# Fitting a nanobody to a sheet of greasy and acidic side chains

How do you cover an oily surface that is strewn with negative charge? Aromatic and aliphatic side chains invite close packing, but neighbouring carboxylates are costly to pull out of water unless they find new partners. That is the problem posed by this site on a chromo domain-containing protein from Gemmatimonadota.

Target sequence: MKDATLGGYIREHERPPAFEGRDGDSYTVEIITELSDEGTWCAYLFFLRWEGDEPIGHVESEYLVEAATEAAVRAEVGKLTLHEVRRVLDGLVSG

Starting nanobody: EVQLVESGGGLVEAGGSLRLSCVASGLTSRIIIMAWFRQVPGQEREFVSHINVSGGSTYYADSVKGRFTISRDNAKNAMYLQMNELKPDDTAVYYCAAIVKYPGSSGGGRVEYFWGQGTQVTVSS

Co-folded model of the target and the binder:
Amino acid sequence: MKDATLGGYIREHERPPAFEGRDGDSYTVEIITELSDEGTWCAYLFFLRWEGDEPIGHVESEYLVEAATEAAVRAEVGKLTLHEVRRVLDGLVSG
Amino acid sequence: EVQLVESGGGLVEAGGSLRLSCVASGLTSRIIIMAWFRQVPGQEREFVSHINVSGGSTYYADSVKGRFTISRDNAKNAMYLQMNELKPDDTAVYYCAAIVKYPGSSGGGRVEYFWGQGTQVTVSS
């Protein structure tokens, strides 16, 4: 079986997936889309860091995708596998 | 800065319903998540629910799943919490929170929480 994708996980479970980062903390991931000043859409991964039930911080990737519509950038980021998403997180929390 | 004003709290009989509102003003374009927390005096603040501003994804504490529904009105910068089947254990001060991201240098940006002053919900048995 292929690894589940970020978009597939969210659709199936109706919630963002959670990860334990290499720093030992718990993270959830969201896809954030933004409209640029030039009129194109960009998307990146936003990881919310949790302590118990309280969000206490975040890490975020650089823009991963640019396209003409919000739906396009969201769909493209959603094709990342959960393994690839974890790899992005681990790269952001290395210290 | 973001300012948050909660409303809709009050006294309700067990089994009843309330709808909380939270209106955000100020630098609202950087809000990424809006959330509800609650606190009983002498206890730690408890997460209730959040909603992702960009995609509308929702998340609920187990204690409220199926009874509470979070929603958002983008045009009004408002968030709502519909609370059904209320129980005495739901009695608390409910706080609206906005999680705002700031650009960071290395390794990620900061979040900052902006909090309302809270609205009391009291559920009588």
């Amino acid at each position: 079986m292929k690894d589940a994708t970020l978009g597939g996980y969210i659709r199936e479970h109706e919630r963002p997936p959670a990860f334990e980062g290499r720093d030992g903390d718990s993270y959830t991931v969201e896809i954030i889309t933004e409209l640029s000043d030039e009129g194109t859409w960009c998307a990146y991964l936003f990881f919310l860091r949790w302590e118990g039930d309280e969000p206490i911080g975040h890490v975020e990737s650089e823009y991963l995708v640019e396209a003409a519509t919000e739906a396009a950038v969201r769909a493209e980021v959603g094709k990342l596998t959960l393994h690839e998403v974890r790899r992005v997180l681990d790269g952001l929390v290395s210290g | 800065e973001v300012q948050l004003v909660e409303s809709g709290g009050g006294l309700v009989e067990a089994g009843g319903s309330l709808r909380l509102s939270c209106v955000a003003s100020g630098l609202t374009s950087r809000i990424i998540i809006m959330a509800w927390f609650r606190q009983v005096p002498g206890q730690e603040r408890e997460f209730v629910s959040h909603i992702n501003v960009s995609g509308g994804s929702t998340y609920y504490a187990d204690s409220v799943k199926g009874r509470f529904t979070i929603s958002r009105d983008n045009a009004k910068n408002a968030m709502y919490l519909q609370m059904n089947e209320l129980k005495p254990d739901d009695t608390a001060v409910y706080y609206c929170a906005a999680i705002v991201k700031y650009p960071g240098s290395s390794g990620g940006g900061r979040v900052e929480y902006f909090w309302g002053q809270g609205t009391q919900v009291t559920v009588s048995s």

The structures and binding effects described here may be plausible, but all are computed and none is measured.

A script chooses the substitutions, all in the nanobody, and each variant is built on the best design so far, the incumbent. Numbering is sequential along each chain and follows no antibody scheme. The starting design cannot be placed on the target with confidence.

## CDR3 and the face of the sheet

Problem: What does Gly108Asn + Tyr113Phe, both in CDR3, do?

Solution: It is predicted to improve binding and becomes the incumbent. A pose emerges, with Asn108 grazing target Glu60 and Phe113 grazing target Leu48. Losing a hydroxyl may suit that oily neighbour, but the contacts are faint and neither substitution can take sole credit.

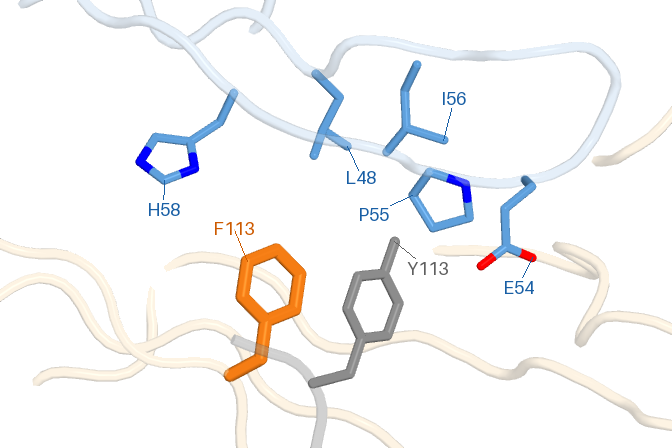
Tyr113Phe near target Leu48, Pro55 and His58, with the old side chain gray, the new one orange and target residues blue. Dashes in these pictures mark polar contacts in a single prediction; a bond that most other predictions lack is treated as absent in the text.

Problem: Does Ser106Gly, in the same loop, matter?

Solution: Predicted binding is essentially unchanged, so the incumbent stays. Ser106 has no lasting contact to lose, and glycine only brushes target Glu62 and Tyr63.

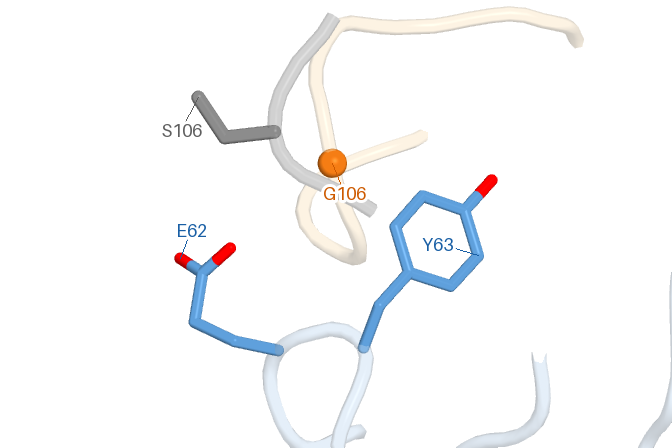
Ser106Gly beside target Glu62 and Tyr63.

Problem: How does Lys101Arg in CDR3 fare?

Solution: The modelled interaction gets stronger, and Arg101 is kept. Lysine packs against and hydrogen-bonds to target Tyr44. Arginine does the same while adding salt bridges to target Glu34 and Glu60, probably because its broad guanidinium group can span carboxylates that lysine's compact tip cannot. Backbone hydrogen bonds also appear from binder Phe47 to target Asp53 and binder Gly109 to target Glu60.

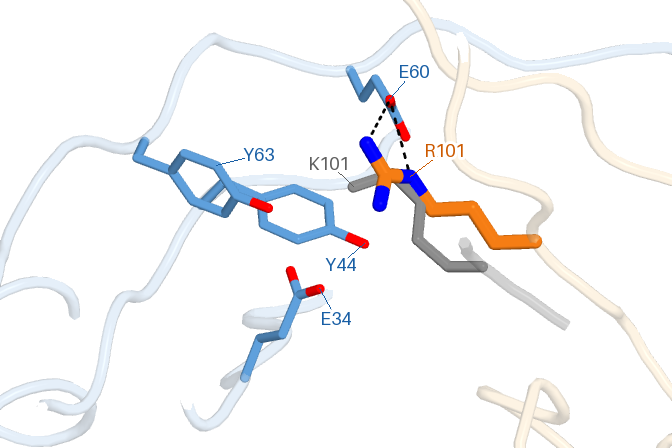
Lys101Arg among target Glu34, Tyr44 and Glu60.

## CDR2, CDR3 and the rim of the site

Problem: What follows from Tyr59Asn in CDR2?

Solution: This variant scores above the incumbent and replaces it. Tyrosine lies against target Arg15 and Pro16, whereas the smaller asparagine reaches only Pro16. The contacts do not explain the gain.

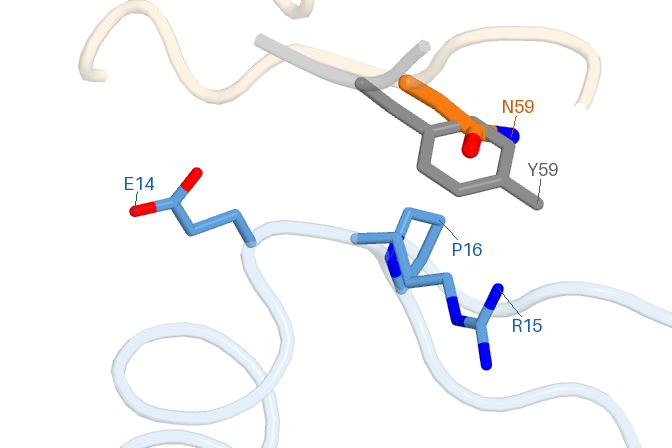
Tyr59Asn beside target Glu14, Arg15 and Pro16.

Problem: And Asn52Asp, also in CDR2?

Solution: It is predicted to bind far worse and is dropped. Asn52 hydrogen-bonds to target Glu30 and the backbone of target Ile31; with aspartate, no reliable pose remains. The likely cause is that a hydrogen-bond donor has become a negative charge facing a glutamate.

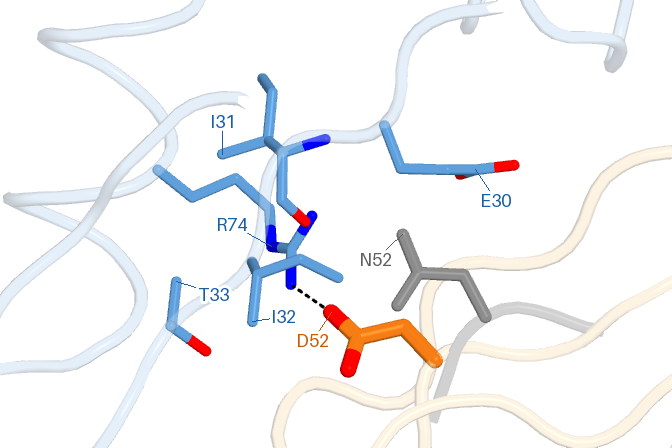
Asn52Asp near target Glu30, Ile31 and Arg74.

Problem: What does Asn59Tyr + Ser106Gly do?

Solution: Predicted binding is weaker, so Asn59 stays. Tyrosine again adds target Arg15 to the Pro16 contact, while position 106 remains uninvolved. This agrees with the earlier preference for asparagine.

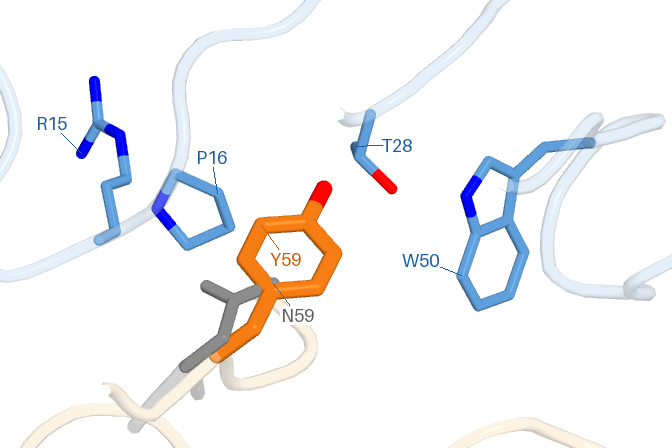
Asn59Tyr beside target Arg15 and Pro16.

Problem: How does Ser106Gly alone fare on this incumbent?

Solution: It scores about level and is not adopted. Glycine merely skims target Glu62, where serine has no steady partner. That points to Tyr59 as the cause of the preceding loss.

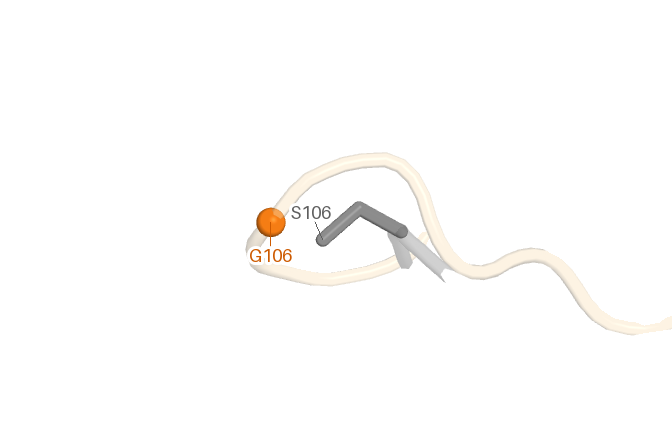
Ser106Gly, with no target residue close enough to be drawn.

Problem: What about Ser54Asn + Asn59Tyr + Ser105Arg, spanning CDR2 and CDR3?

Solution: The set is predicted to impair binding and is discarded. Ser54 nestles against target Ile32 and Thr33, hydrogen-bonding to both the side chain and backbone of Thr33. Asn54 retains only the backbone bond, though its own backbone now bonds to target Arg74. Tyr59 regains target Arg15, and position 105 finds no partner. Binder Arg45 loses its salt bridge to target Glu54, and binder Phe47 its bond to target Asp53. The blame cannot be divided.

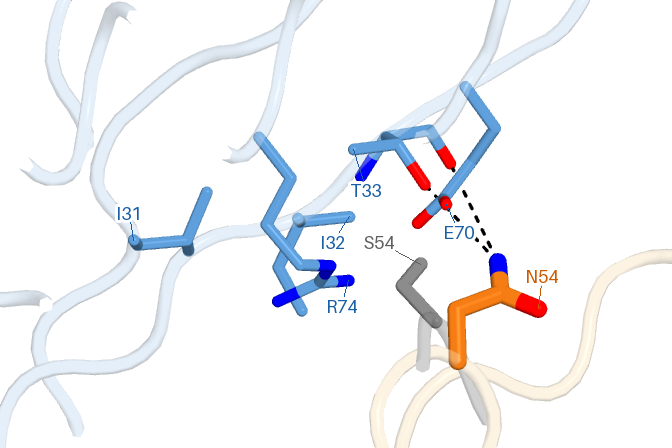
Ser54Asn near target Ile32, Thr33 and Arg74.

## The three loops around the central strands

Problem: What happens with Ile33Leu in CDR1?

Solution: The modelled interaction gets weaker, and Ile33 remains. Both isomers pack against target Glu30 and Phe46, and leucine also reaches target Leu48. However, binder Ser54 loses its Ile32 packing and its bond to the Thr33 side chain on the target, and the bond from binder Phe47 to target Asp53 disappears. The different branching may shift how the nanobody sits.

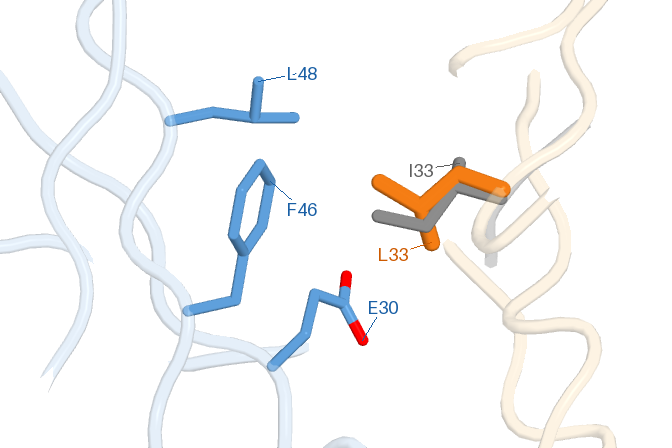
Ile33Leu against target Glu30, Phe46 and Leu48.

Problem: How does Arg30Pro + Asn52Tyr + Gly55Thr, across CDR1 and CDR2, compare?

Solution: It scores far below the incumbent and is rejected. The model can no longer settle on a pose. Arg30 has no steady partner and Gly55 only brushes target Glu70 and Arg74, so replacing Asn52, with its bonds to target Glu30 and Ile31, is a natural suspect. A stiffer or more crowded backbone could also contribute.

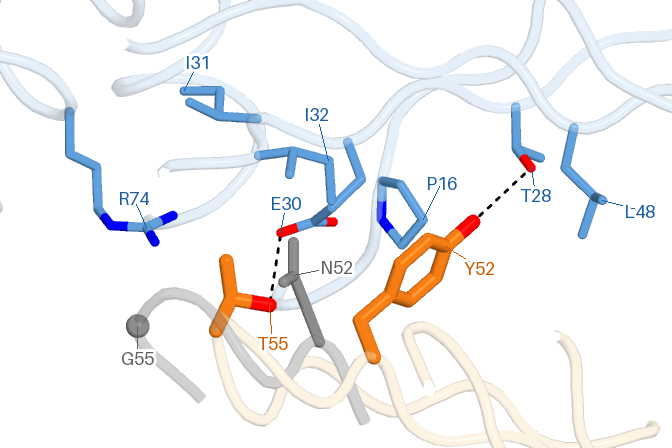
Asn52Tyr + Gly55Thr near target Glu30, Ile31, Ile32 and Arg74.

Problem: What does Ile33Val + His50Pro + Asn108His, one in each CDR, do?

Solution: Predicted binding is much weaker, and the incumbent stands. Again the placement is unreliable. Valine shortens the side chain lying on target Glu30 and Phe46, proline cannot reproduce His50's hydrogen bond to Glu30, and Asn108 has only a faint touch on target Glu60 to lose. Their separate effects are unresolved.

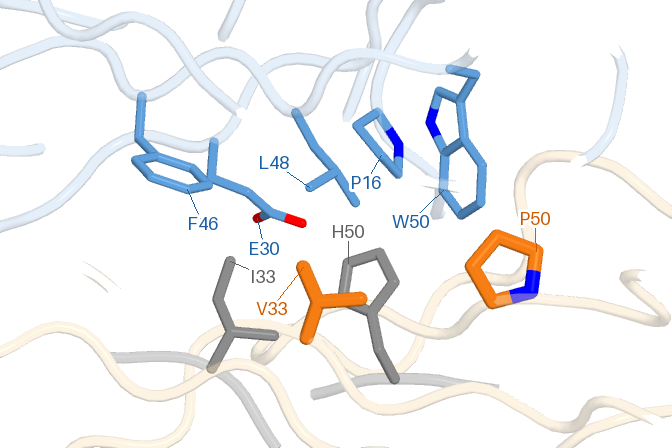
Ile33Val + His50Pro near target Glu30, Phe46 and Leu48.

Problem: And Gly107Asn + Phe113Ile in CDR3?

Solution: The pair is predicted to bind far worse and is set aside. Phe113 by now rests on target Leu48 and Pro55, while isoleucine reaches only Pro55. Gly107 skims target Glu60, Ser61 and Glu62; asparagine skims just Glu60. Hydrogen bonds from binder Ser54 to the target Thr33 side chain and binder Gly109 to target Glu60 also vanish. Losing the flat ring, the flexible glycine or both could be responsible.

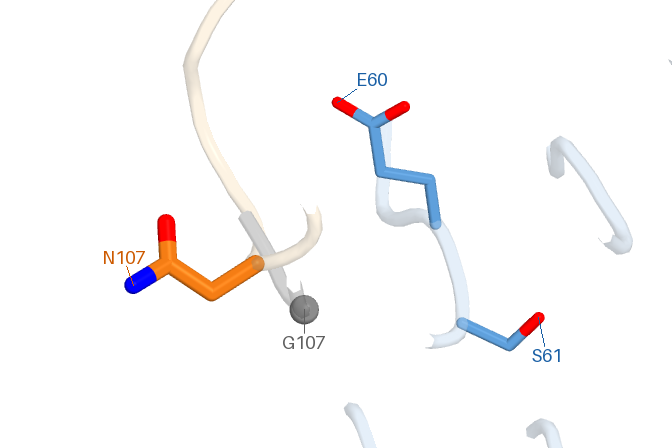
Gly107Asn beside target Glu60 and Ser61.

## CDR2 and its neighbours at the edge of the sheet

Problem: What comes of Ser54Asn + Asn59Tyr?

Solution: The modelled interaction weakens, so neither is kept. Asn54 trades serine's packing on target Ile32 and Thr33, and the bond to the Thr33 side chain, for contacts with target Trp41 and Arg74. Tyr59 spreads beyond target Pro16 to Ile10 and Arg15. Tyrosine already looks costly in this background, leaving the share of Asn54 uncertain.

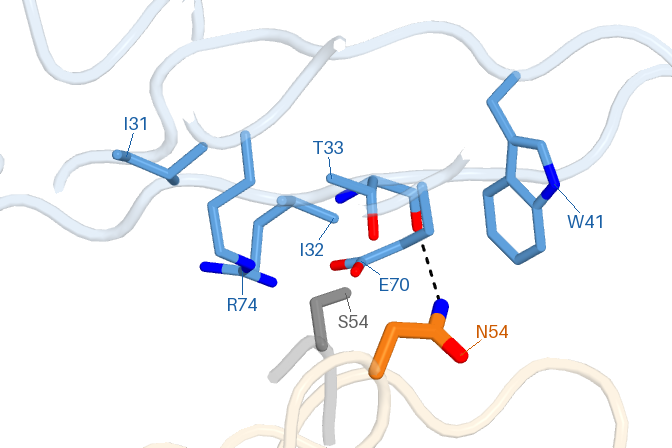
Ser54Asn near target Ile32, Thr33, Trp41 and Arg74.

Problem: How does Arg30Ser + Asn59Tyr + Glu112Asp, again one per CDR, fare?

Solution: It is predicted to bind better, and all three substitutions carry forward. Tyr59 covers target Glu14 and Arg15 as well as Pro16. Framework Trp115 gains packing on target Pro55, while binder Gly109 loses its bond to target Glu60. Positions 30 and 112 make no steady contact before or after. Given tyrosine's earlier showing, they may act indirectly through loop shape, but no variant isolates them.

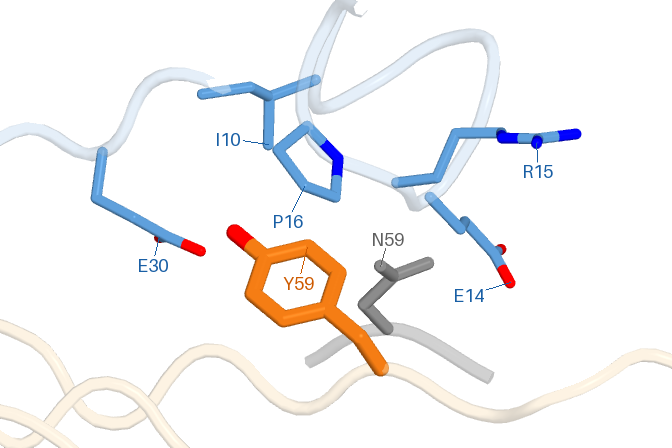
Asn59Tyr among target Ile10, Glu14, Arg15 and Pro16.

Problem: What does Ile33Val do by itself?

Solution: It is predicted to impair binding greatly and is dropped. One methylene shorter, valine loses isoleucine's hold on target Glu30 and Phe46. Binder Tyr59 gains a hydrogen bond to Glu30, but Ser54 loses its bond to the target Thr33 side chain and Trp115 leaves target Pro55. Taken with leucine's result, this suggests that both length and branching matter.

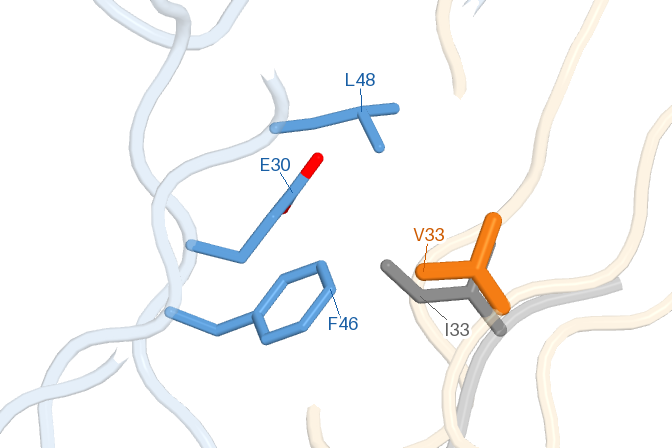
Ile33Val near target Glu30, Phe46 and Leu48.

Problem: Does Ser57Thr in CDR2 make a difference?

Solution: It scores about the same, so Ser57 stays. Serine has no steady partner, and threonine's extra methyl brings only a glancing contact with target Ile10.

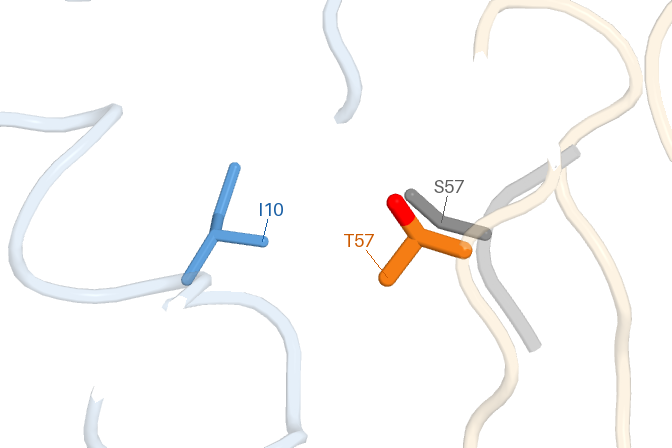
Ser57Thr beside target Ile10.

Problem: What about Ser54Asn alone?

Solution: Predicted binding is weaker, and serine is retained. Both residues bond to the target Thr33 backbone and, through their own backbone, to target Arg74. Asparagine gains target Trp41 but gives up Ile32 packing and the bond to the Thr33 side chain, suggesting that a small hydroxyl fits this niche more closely.

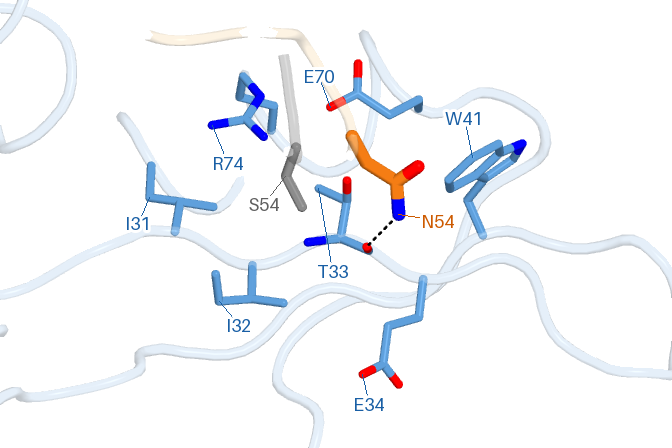
Ser54Asn among target Ile32, Thr33, Trp41 and Arg74.

Problem: How does Ser54Asp compare?

Solution: It scores far below the incumbent and is discarded. No trustworthy pose survives to replace serine's contacts with target Ile32, Thr33 and Arg74. Aspartate presumably shares asparagine's size problem and adds a charge near target Glu70, which Arg74 seems unable to offset.

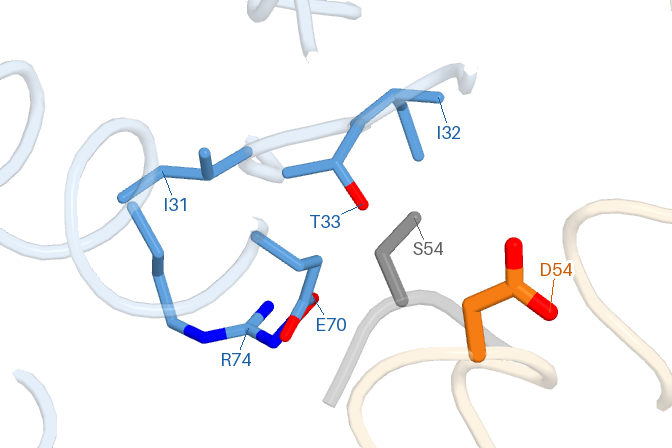
Ser54Asp laid onto the earlier design's pose, near target Thr33, Glu70 and Arg74.

## The glycine-rich stretch of CDR3

Problem: What does Ser106Gly + Asn108Gly do?

Solution: The modelled interaction hardly changes, and the incumbent stays. Neither position holds the target steadily before or after. Asn108, present since the first variant, appears dispensable in this background.

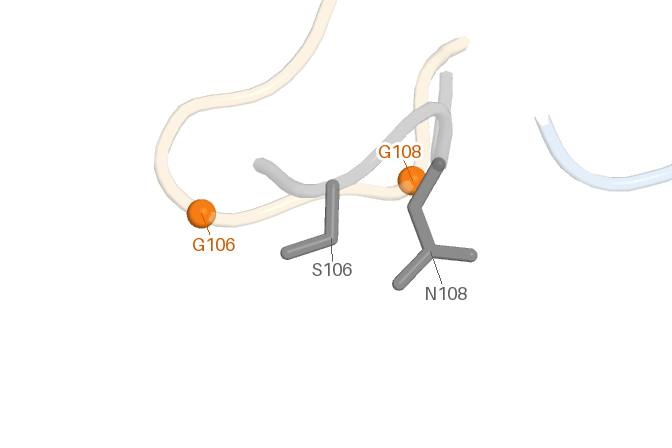
Ser106Gly + Asn108Gly, with the old binder laid onto the new pose and no target residue close enough to be drawn.

## What this target wants

The best design is Arg30Ser + Lys101Arg + Asn108 in place of glycine + Glu112Asp + Tyr113Phe, with position 59 back at its original tyrosine. It is predicted to bind far better than the start, although confidence in its interface is only moderate.

Final nanobody: EVQLVESGGGLVEAGGSLRLSCVASGLTSSIIIMAWFRQVPGQEREFVSHINVSGGSTYYADSVKGRFTISRDNAKNAMYLQMNELKPDDTAVYYCAAIVRYPGSSGNGRVDFFWGQGTQVTVSS

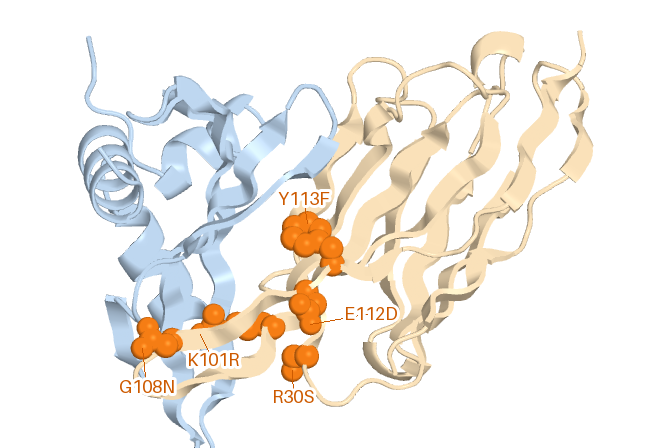
The final complex, with the target pale blue, the binder pale orange and side chains that differ from the start as orange spheres.

The predictions favor closely fitted hydrophobic side chains over the sheet. Binder Ile33 on target Phe46 is preferred to either leucine or valine. Phe113 covers target Leu48, Pro55 and His58, though its role is never tested alone. Binder Ile32, Phe37, Ile99, Val111 and Trp115 complete the modelled packing but are never varied.

Around that patch, the predictions favor well-placed hydrogen-bond donors and positive charge: Arg101 between target Glu34 and Glu60, His50 and Asn52 at target Glu30, and a small Ser54 against target Thr33. The preference at binder position 59 seems to depend on context, while positions 57, 106 and 108 tolerate the changes tried.

The predictions argue against aspartate at binder positions 52 and 54, a larger side chain at 54, and reshaping Ile33. Touching more of the target is not enough if it disturbs the packing and hydrogen bonds already in place.